# Swapping residues in a nanobody against a MarR regulator

The target, a MarR family transcriptional regulator from Burkholderiales: MTTQPEKNSAYLKFLNLVKALREMPTFPVMDATEERLLHHLESAWMAGKQVTVLEAMQLDAETSPATVHRRLKTLRKKGLITLTVDESDNRVKYVSATALATEYFAQLNNALIAATKGT

The starting nanobody: QVQLQESGGGLVQAGGSLRLSCAVSGSSFSSYIFGWYRQAPGKQREFVASITTRGSTYYRDSVKGRFTISRDNAKNTVYLQMNSLKPEDTAVYYCNALRAPRSETEEAENYWGQGTQVTVSS

Folding the sequences together gives this model.
């Protein structure tokens, strides 16, 4: 049972750390659709999946495939994803995290740990 | 504008060590994030390690504790020290340089080397 509402809430502390992270000059600004798409991709990658562009366009049921396709292009332009062509079929492209995206998610994990340890 | 040239690959016995080098030409070495990726035959290119402009490092779980990425800004060179090598580490290893866009109208810079073969035999 907390005795002080905002100062002792790990969840609110985490949210504030994430807000600060997203405003760092290291990371490009993402709109809500881009951020949601990147998190869907991370979830698939952490499950060990190789995600094609076609599969990525279907990851967010609330966003049209055309809009997701445009956001894949802007995520690539921002340096958060890269596309690699399938060796056996050059019409198939896979979506992979860049070092920048890897750093972004590592920093989110660090924020969660920090929020629970009171730092 | 930036060119990357890997070296140091070769054949090594399981349990052995190898050090890869990536010579980086062009200006602004210190402003790039560098990474190592690898691709085995019939598989997709996968992340191995990265090092930020400030020197923070990140690793694929399967190589943590065995591989070390480093950068030498004076020599414009990136290294991957690979210890305790296993047959599953066999792949072509690629150096990557990445810089986030400097403004909303610019694209990220993303350069790749030609790769160096690493073969680990049992």
């Amino acid at each position: 049972m907390t005795t002080q509402p905002e100062k002792n809430s790990a969840y609110l502390k985490f949210l504030n750390l994430v807000k600060a992270l997203r405003e760092m000059p290291t990371f490009p600004v993402m709109d809500a659709t881009e951020e949601r798409l990147l998190h869907h991709l991370e979830s698939a990658w952490m499950a060990g999946k190789q995600v094609t562009v076609l599969e990525a366009m279907q990851l967010d049921a609330e966003t049209s495939p055309a809009t997701v396709h445009r956001r894949l292009k802007t995520l690539r332009k921002k340096g958060l994803i890269t596309l690699t062509v399938d060796e056996s079929d050059n019409r198939v492209k896979y979506v992979s995290a860049t070092a920048l995206a890897t750093e972004y998610f590592a920093q989110l994990n660090n924020a969660l740990i920090a929020a629970t340890k009171g730092t | 504008q930036v060119q990357l040239q890997e070296s140091g690959g070769g054949l090594v016995q399981a349990g052995g060590s190898l050090r890869l080098s990536c010579a980086v030409s062009g200006s602004s070495f210190s402003s790039y994030i560098f990474g190592w990726y690898r691709q085995a035959p019939g598989k997709q290119r996968e992340f191995v390690a990265s090092i930020t402009t400030r020197g923070s490092t990140y690793y694929r779980d399967s190589v943590k504790g065995r591989f070390t990425i480093s950068r030498d800004n004076a020599k414009n060179t990136v290294y991957l020290q690979m210890n305790s090598l296993k047959p599953e580490d066999t792949a072509v290893y690629y150096c990557n340089a990445l810089r986030a866009p400097r403004s909303e109208t610019e694209e990220a810079e993303n350069y790749w080397g030609q790769g160096t073969q690493v073969t680990v035999s049992s």

The site centres on the target's helical residues Lys77, Lys78 and Ala99 to Ala106, with nearby loops. All structures and binding outcomes here are computed predictions, not assay measurements. Numbering is sequential along each chain. Each candidate is compared with the parent, the best design so far, and every swap is in the binder.

## Ala108Glu

Problem: What does an acid do at this CDR3 position?

Solution: The candidate is predicted to bind far more weakly. Ala108 makes a backbone-to-backbone hydrogen bond with target Lys77; with glutamate, no reliable pose emerges. That close approach may suit alanine better, despite the nearby positive charges.

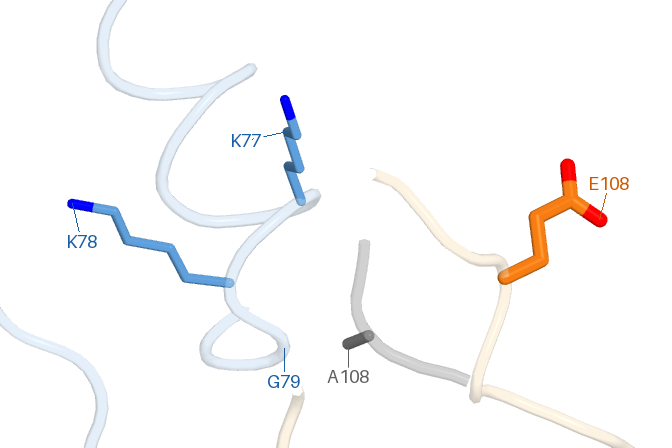
Ala108Glu beside target Lys77, Lys78 and Gly79, with the old side chain gray, the new orange and the target blue. Each close-up shows one of several predicted models, with close polar atoms joined by dashes; the text follows the consensus of the predictions, so the two can differ.

## Glu107Tyr and Asn110Leu

Problem: How do two greasier side chains fare in CDR3?

Solution: Predicted binding weakens, and the pose becomes uncertain. Glu107 forms a salt bridge with target Arg76 and rests against Lys77, while Asn110 only grazes Thr82. Losing the charge pair is a plausible cause.

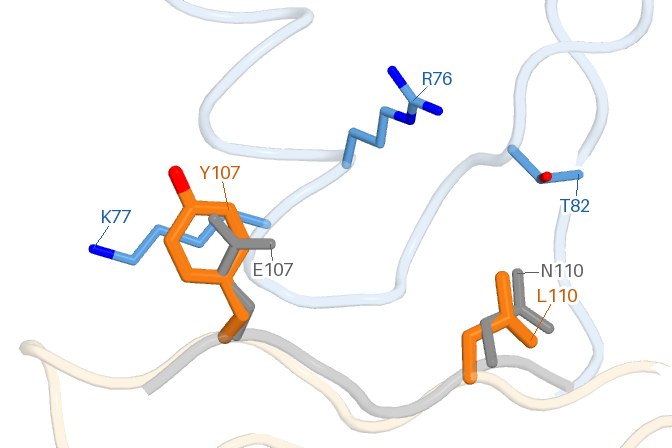
Glu107Tyr and Asn110Leu with target Arg76, Lys77 and Thr82.

## Thr52Leu and Glu107Leu

Problem: What follows from placing leucines in CDR2 and CDR3?

Solution: Much weaker binding is predicted, with no settled pose. Thr52 lies against target Glu103 and Glu107 pairs with Arg76, so both leucines probably face charges they cannot satisfy.

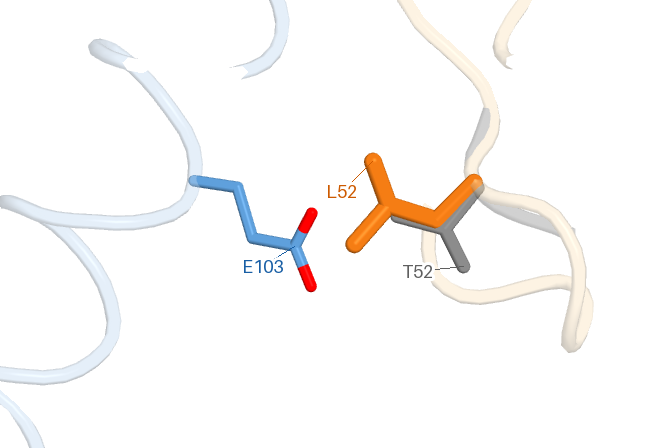
Thr52Leu beside target Glu103.

## Ser50Trp, Thr52Ser and Glu107Pro

Problem: What if CDR2 trades bulk between two positions while CDR3 gains a proline?

Solution: This candidate is predicted to bind far more weakly. Ser50 skims target Ala99, Thr52 meets Glu103 and Glu107 holds Arg76. Proline removes that charge and constrains the backbone, but without a dependable pose the three effects cannot be separated.

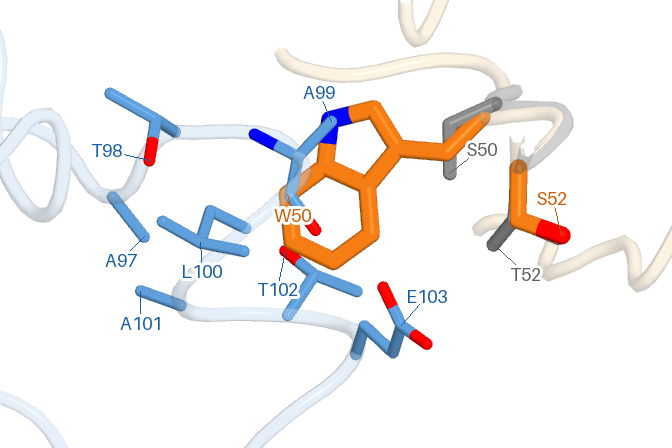
Ser50Trp and Thr52Ser along target Ala97 to Glu103.

## Leu98Ala and Asn110Gln

Problem: How does CDR3 respond to one shorter and one longer side chain?

Solution: Predicted binding drops sharply, and docking is uncertain. Leu98 leans on target Leu100, a hydrophobic contact that alanine may be too short to keep. Asn110 has only a faint contact with Thr82 to lose.

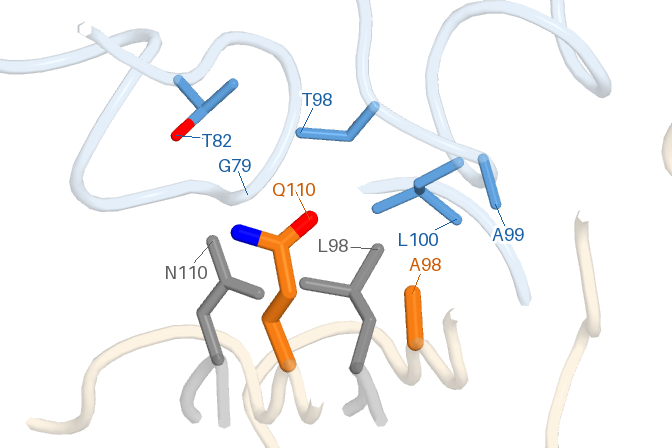
Leu98Ala and Asn110Gln near target Thr82 and Leu100.

## Glu106Gly and Glu107Asp

Problem: What comes of removing one CDR3 acid and shortening its neighbour?

Solution: The prediction is for much weaker binding, without a clear pose. Glu106 has no lasting target contact, but glycine could loosen the loop. Asp107 keeps its charge yet may fall short of target Arg76.

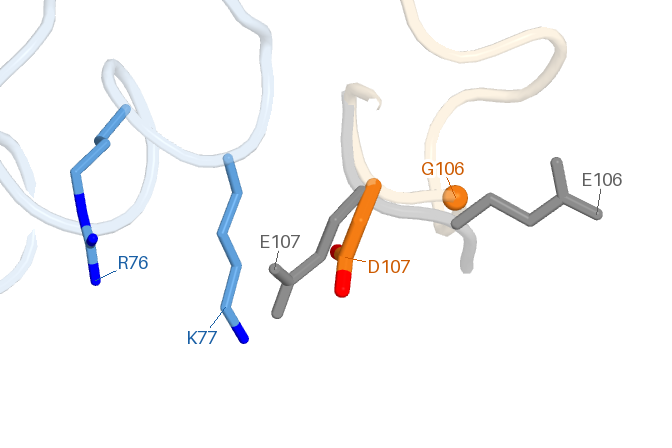
Glu106Gly and Glu107Asp near target Arg76 and Lys77.

## Ile33Pro and Leu98Lys

Problem: What happens with proline in CDR1 and lysine in CDR3?

Solution: The candidate is expected to bind far more weakly and finds no convincing pose. Ile33 brushes target Ala99, Leu100 and Glu103, and Leu98 also meets Leu100. Both swaps may deprive that leucine of hydrophobic cover.

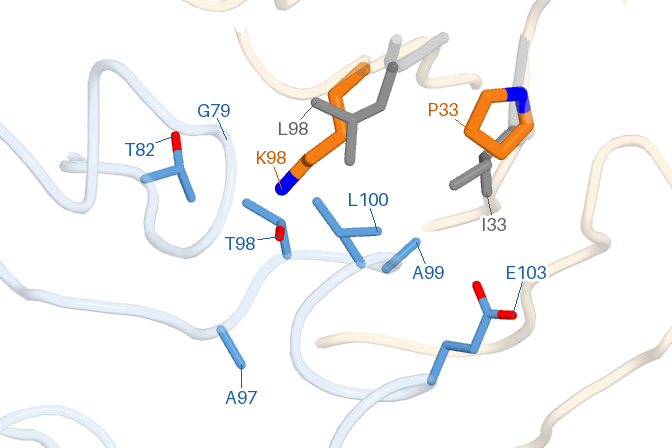
Ile33Pro and Leu98Lys around target Ala99, Leu100 and Glu103.

## Thr105Gln and Ala108Asp

Problem: How do an amide and a short acid suit CDR3?

Solution: Binding is predicted to be much weaker, and the pose is unresolved. Thr105 makes no consistent contact, so suspicion falls on Asp108, which might disturb the backbone bond to target Lys77.

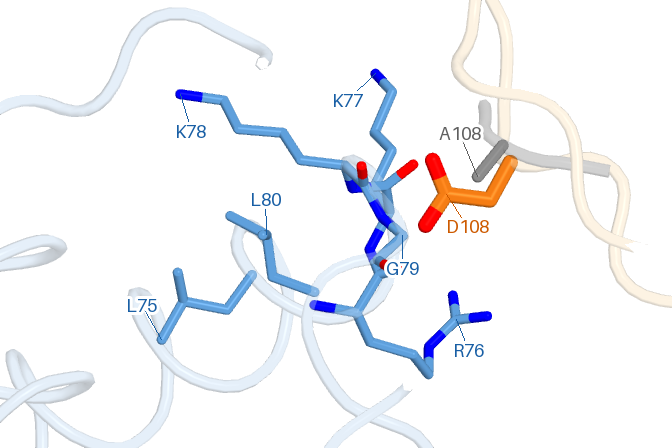
Ala108Asp beside target Leu75 to Leu80.

## Ser50Ala, Pro101Thr and Ala108Ser

Problem: What do three modest changes across CDR2 and CDR3 add up to?

Solution: Together they are predicted to bind more weakly, with no trustworthy pose. The original residues skim target Ala99, press on Lys78 and hydrogen-bond to Lys77, respectively. Any of the swaps could be responsible.

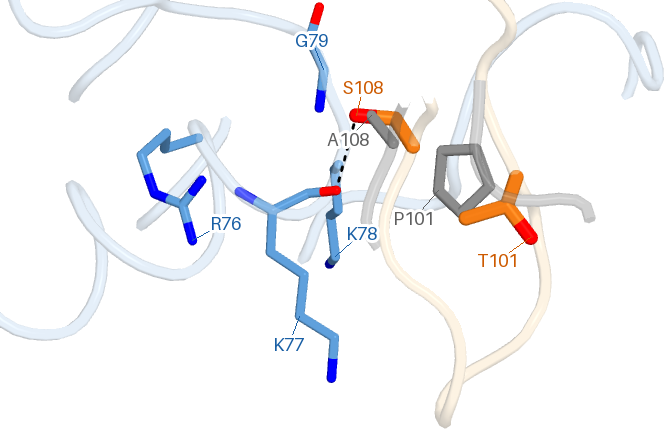
Pro101Thr and Ala108Ser near target Arg76 to Gly79.

## Ile33Val

Problem: What is the effect of trimming one carbon from this CDR1 residue?

Solution: Far weaker binding is predicted, and the pose is in doubt. Ile33 only just reaches target Ala99, Leu100 and Glu103, so valine may miss them. Such light contacts hardly explain the size of the loss.

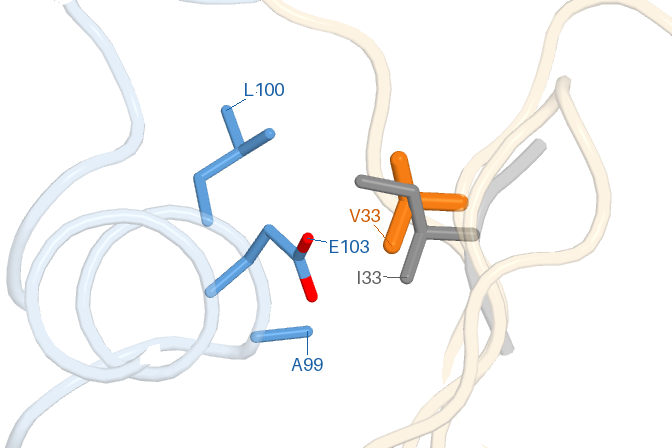
Ile33Val facing target Ala99, Leu100 and Glu103.

## Ser50Thr and Thr52Val

Problem: What does CDR2 make of two small, branched replacements?

Solution: Predicted binding falls steeply, leaving no firm pose. Thr50 adds only a methyl near target Ala99, while Val52 removes a hydroxyl beside Glu103. That acid may prefer a polar neighbour.

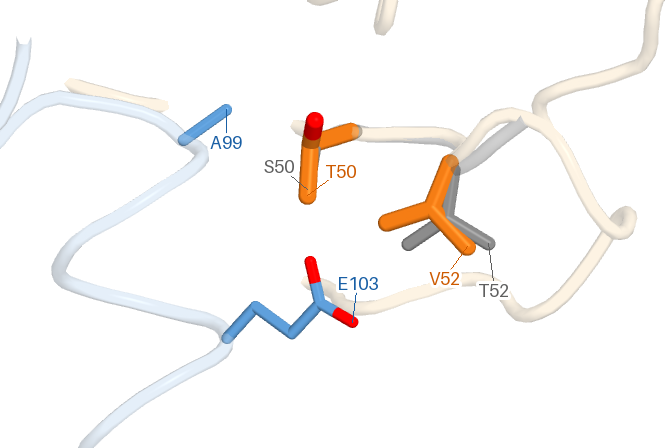
Ser50Thr and Thr52Val with target Ala99 and Glu103.

## Ser50Trp, Thr52Ser and Arg102Lys

Problem: How does the tryptophan and serine pair fare alongside a lysine in CDR3?

Solution: The candidate is predicted to bind more tightly and becomes the parent. Where Ser50 skimmed target Ala99, Trp50 covers Thr98, Ala99 and Thr102, plausibly burying more surface. Ser52 still meets Glu103, and Lys102, like the arginine, has no stable contact.

The pose shifts. Binder Ile33 settles against target Ala99 and Leu100, and framework Gln44 hydrogen-bonds to the Val85 backbone. Three framework contacts go: Tyr37 with target Ala99, Gln44 with Gln50, and Phe47 with Thr102. The same CDR2 pair fared badly with Pro107, which points to the proline there, although Lys102 also differs.

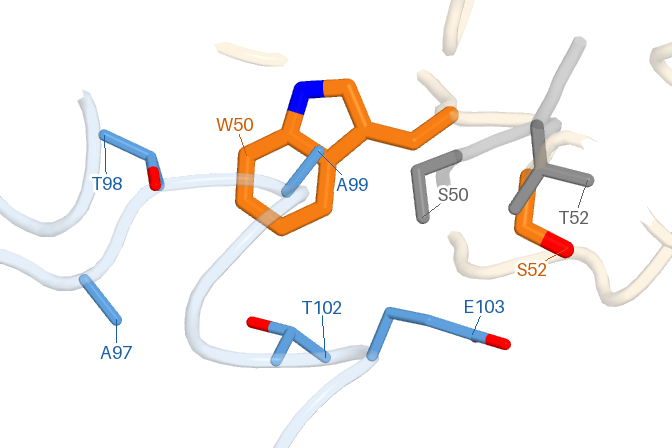
Ser50Trp and Thr52Ser against target Thr98, Ala99, Thr102 and Glu103.

## Ser52Lys and Ala108Glu

Problem: What results from adding a base to CDR2 and an acid to CDR3?

Solution: The pair is predicted to bind far more weakly, with no credible pose. Lysine could in principle pair with Ser52's neighbour, target Glu103. However, Ala108 now touches Lys78 as well as bonding to Lys77, and glutamate there was already costly alone.

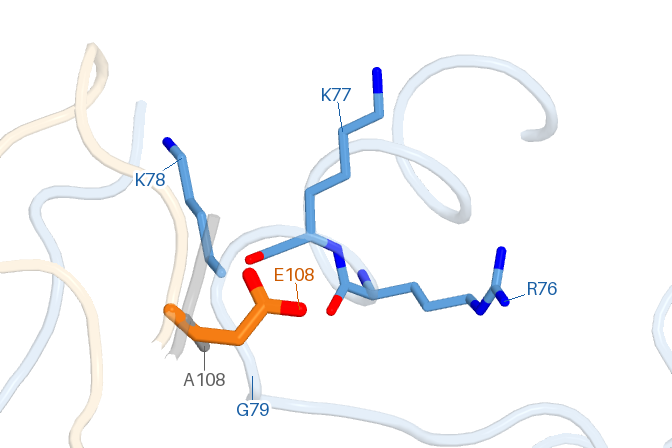
Ala108Glu near target Arg76 to Gly79.

## Ser56Thr and Ala108Gly

Problem: What if a methyl is added in CDR2 and another removed in CDR3?

Solution: Much weaker binding is expected, and placement is uncertain. Ser56 scarcely meets target Glu103. Gly108 lacks the methyl for packing against Lys78 and may loosen the backbone bonded to Lys77, so smallness alone may not suffice.

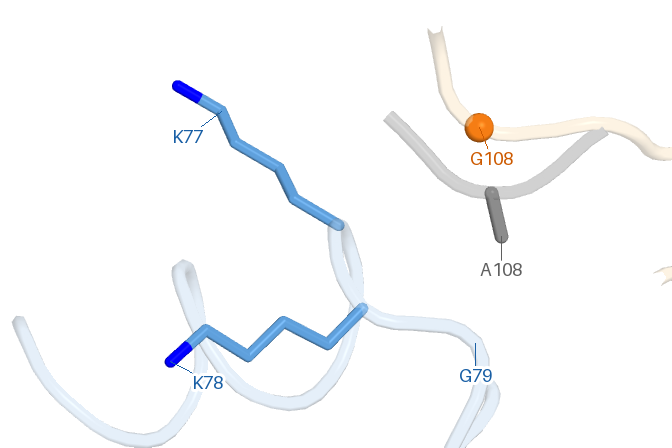
Ala108Gly beside target Lys77, Lys78 and Gly79.

## Arg54Ser and Pro101Asn

Problem: How do small polar residues serve in place of a CDR2 arginine and a CDR3 proline?

Solution: Tighter binding is predicted, and both swaps pass into the new parent. Each gives up contact: Arg54's salt bridge with target Glu103 becomes a light touch on Glu103 and Gln107, and Pro101's packing against Pro28 and Lys78 dwindles to a brush with Pro28. Binder Gln44 also leaves target Glu87.

Meanwhile, binder Lys102 hydrogen-bonds to the backbones of target Arg22 and Met24 and rests on Pro25. Removing proline may let CDR3 reach there, though neither swap is tested alone.

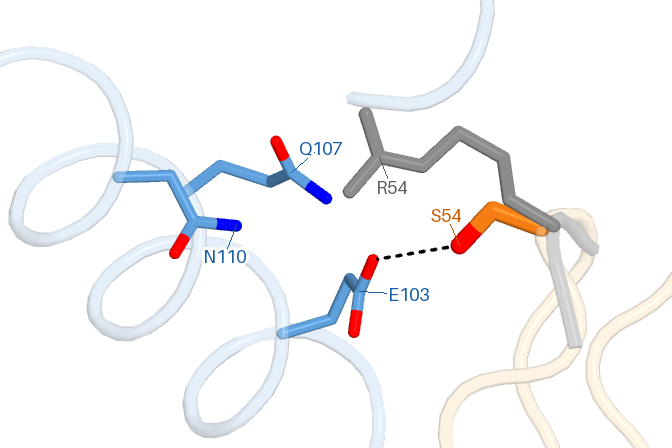
Arg54Ser near target Glu103, Gln107 and Asn110.

## Ile33Leu

Problem: What does moving the branch point of this CDR1 side chain do?

Solution: This candidate is predicted to bind more tightly and replaces the parent. Leu33 lies against target Ala99 and Leu100, as isoleucine did, and binder Ser52 gains a hydrogen bond to Glu103. Leucine's shape may seat CDR2 better.

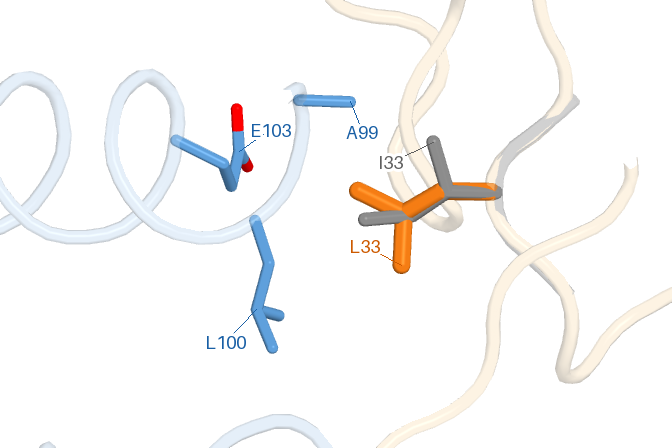
Ile33Leu with target Ala99, Leu100 and Glu103.

## The resulting design

The best design carries Ile33Leu, Ser50Trp, Thr52Ser, Arg54Ser, Pro101Asn and Arg102Lys. It has a confidently modelled interface and is predicted to bind far more tightly than the start.

Its sequence: QVQLQESGGGLVQAGGSLRLSCAVSGSSFSSYLFGWYRQAPGKQREFVAWISTSGSTYYRDSVKGRFTISRDNAKNTVYLQMNSLKPEDTAVYYCNALRANKSETEEAENYWGQGTQVTVSS

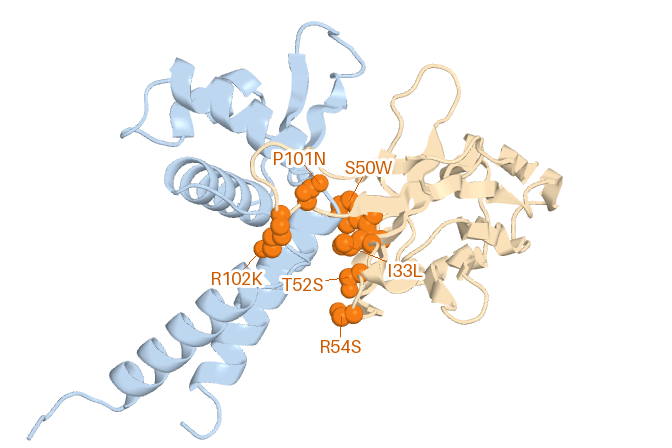
The final complex, with the target pale blue, the binder pale orange and the changed side chains as orange spheres.

## What this target wants

Along the target's Thr98 to Ala106 stretch, the predictions favor hydrophobic cover beside polar partners. Binder Leu33 and Trp50 cover Ala99 and its neighbours, while the hydroxyls of Ser52, Ser54 and Tyr58 hydrogen-bond to Glu103.

In CDR3, they favor Lys102 donating hydrogen bonds to the backbones of target Arg22, Met24 and Phe27, with binder Ala100 and Glu104 packing along the same loop. Glu107 and Ala108 hold the target's Lys77 and Lys78 region.

The predictions disfavor glutamate at 108 and valine at 33, each tested alone. Every candidate that replaces binder Leu98, Glu107 or Ala108, or makes position 52 hydrophobic, is also predicted to bind more weakly, though accompanying swaps usually blur the cause.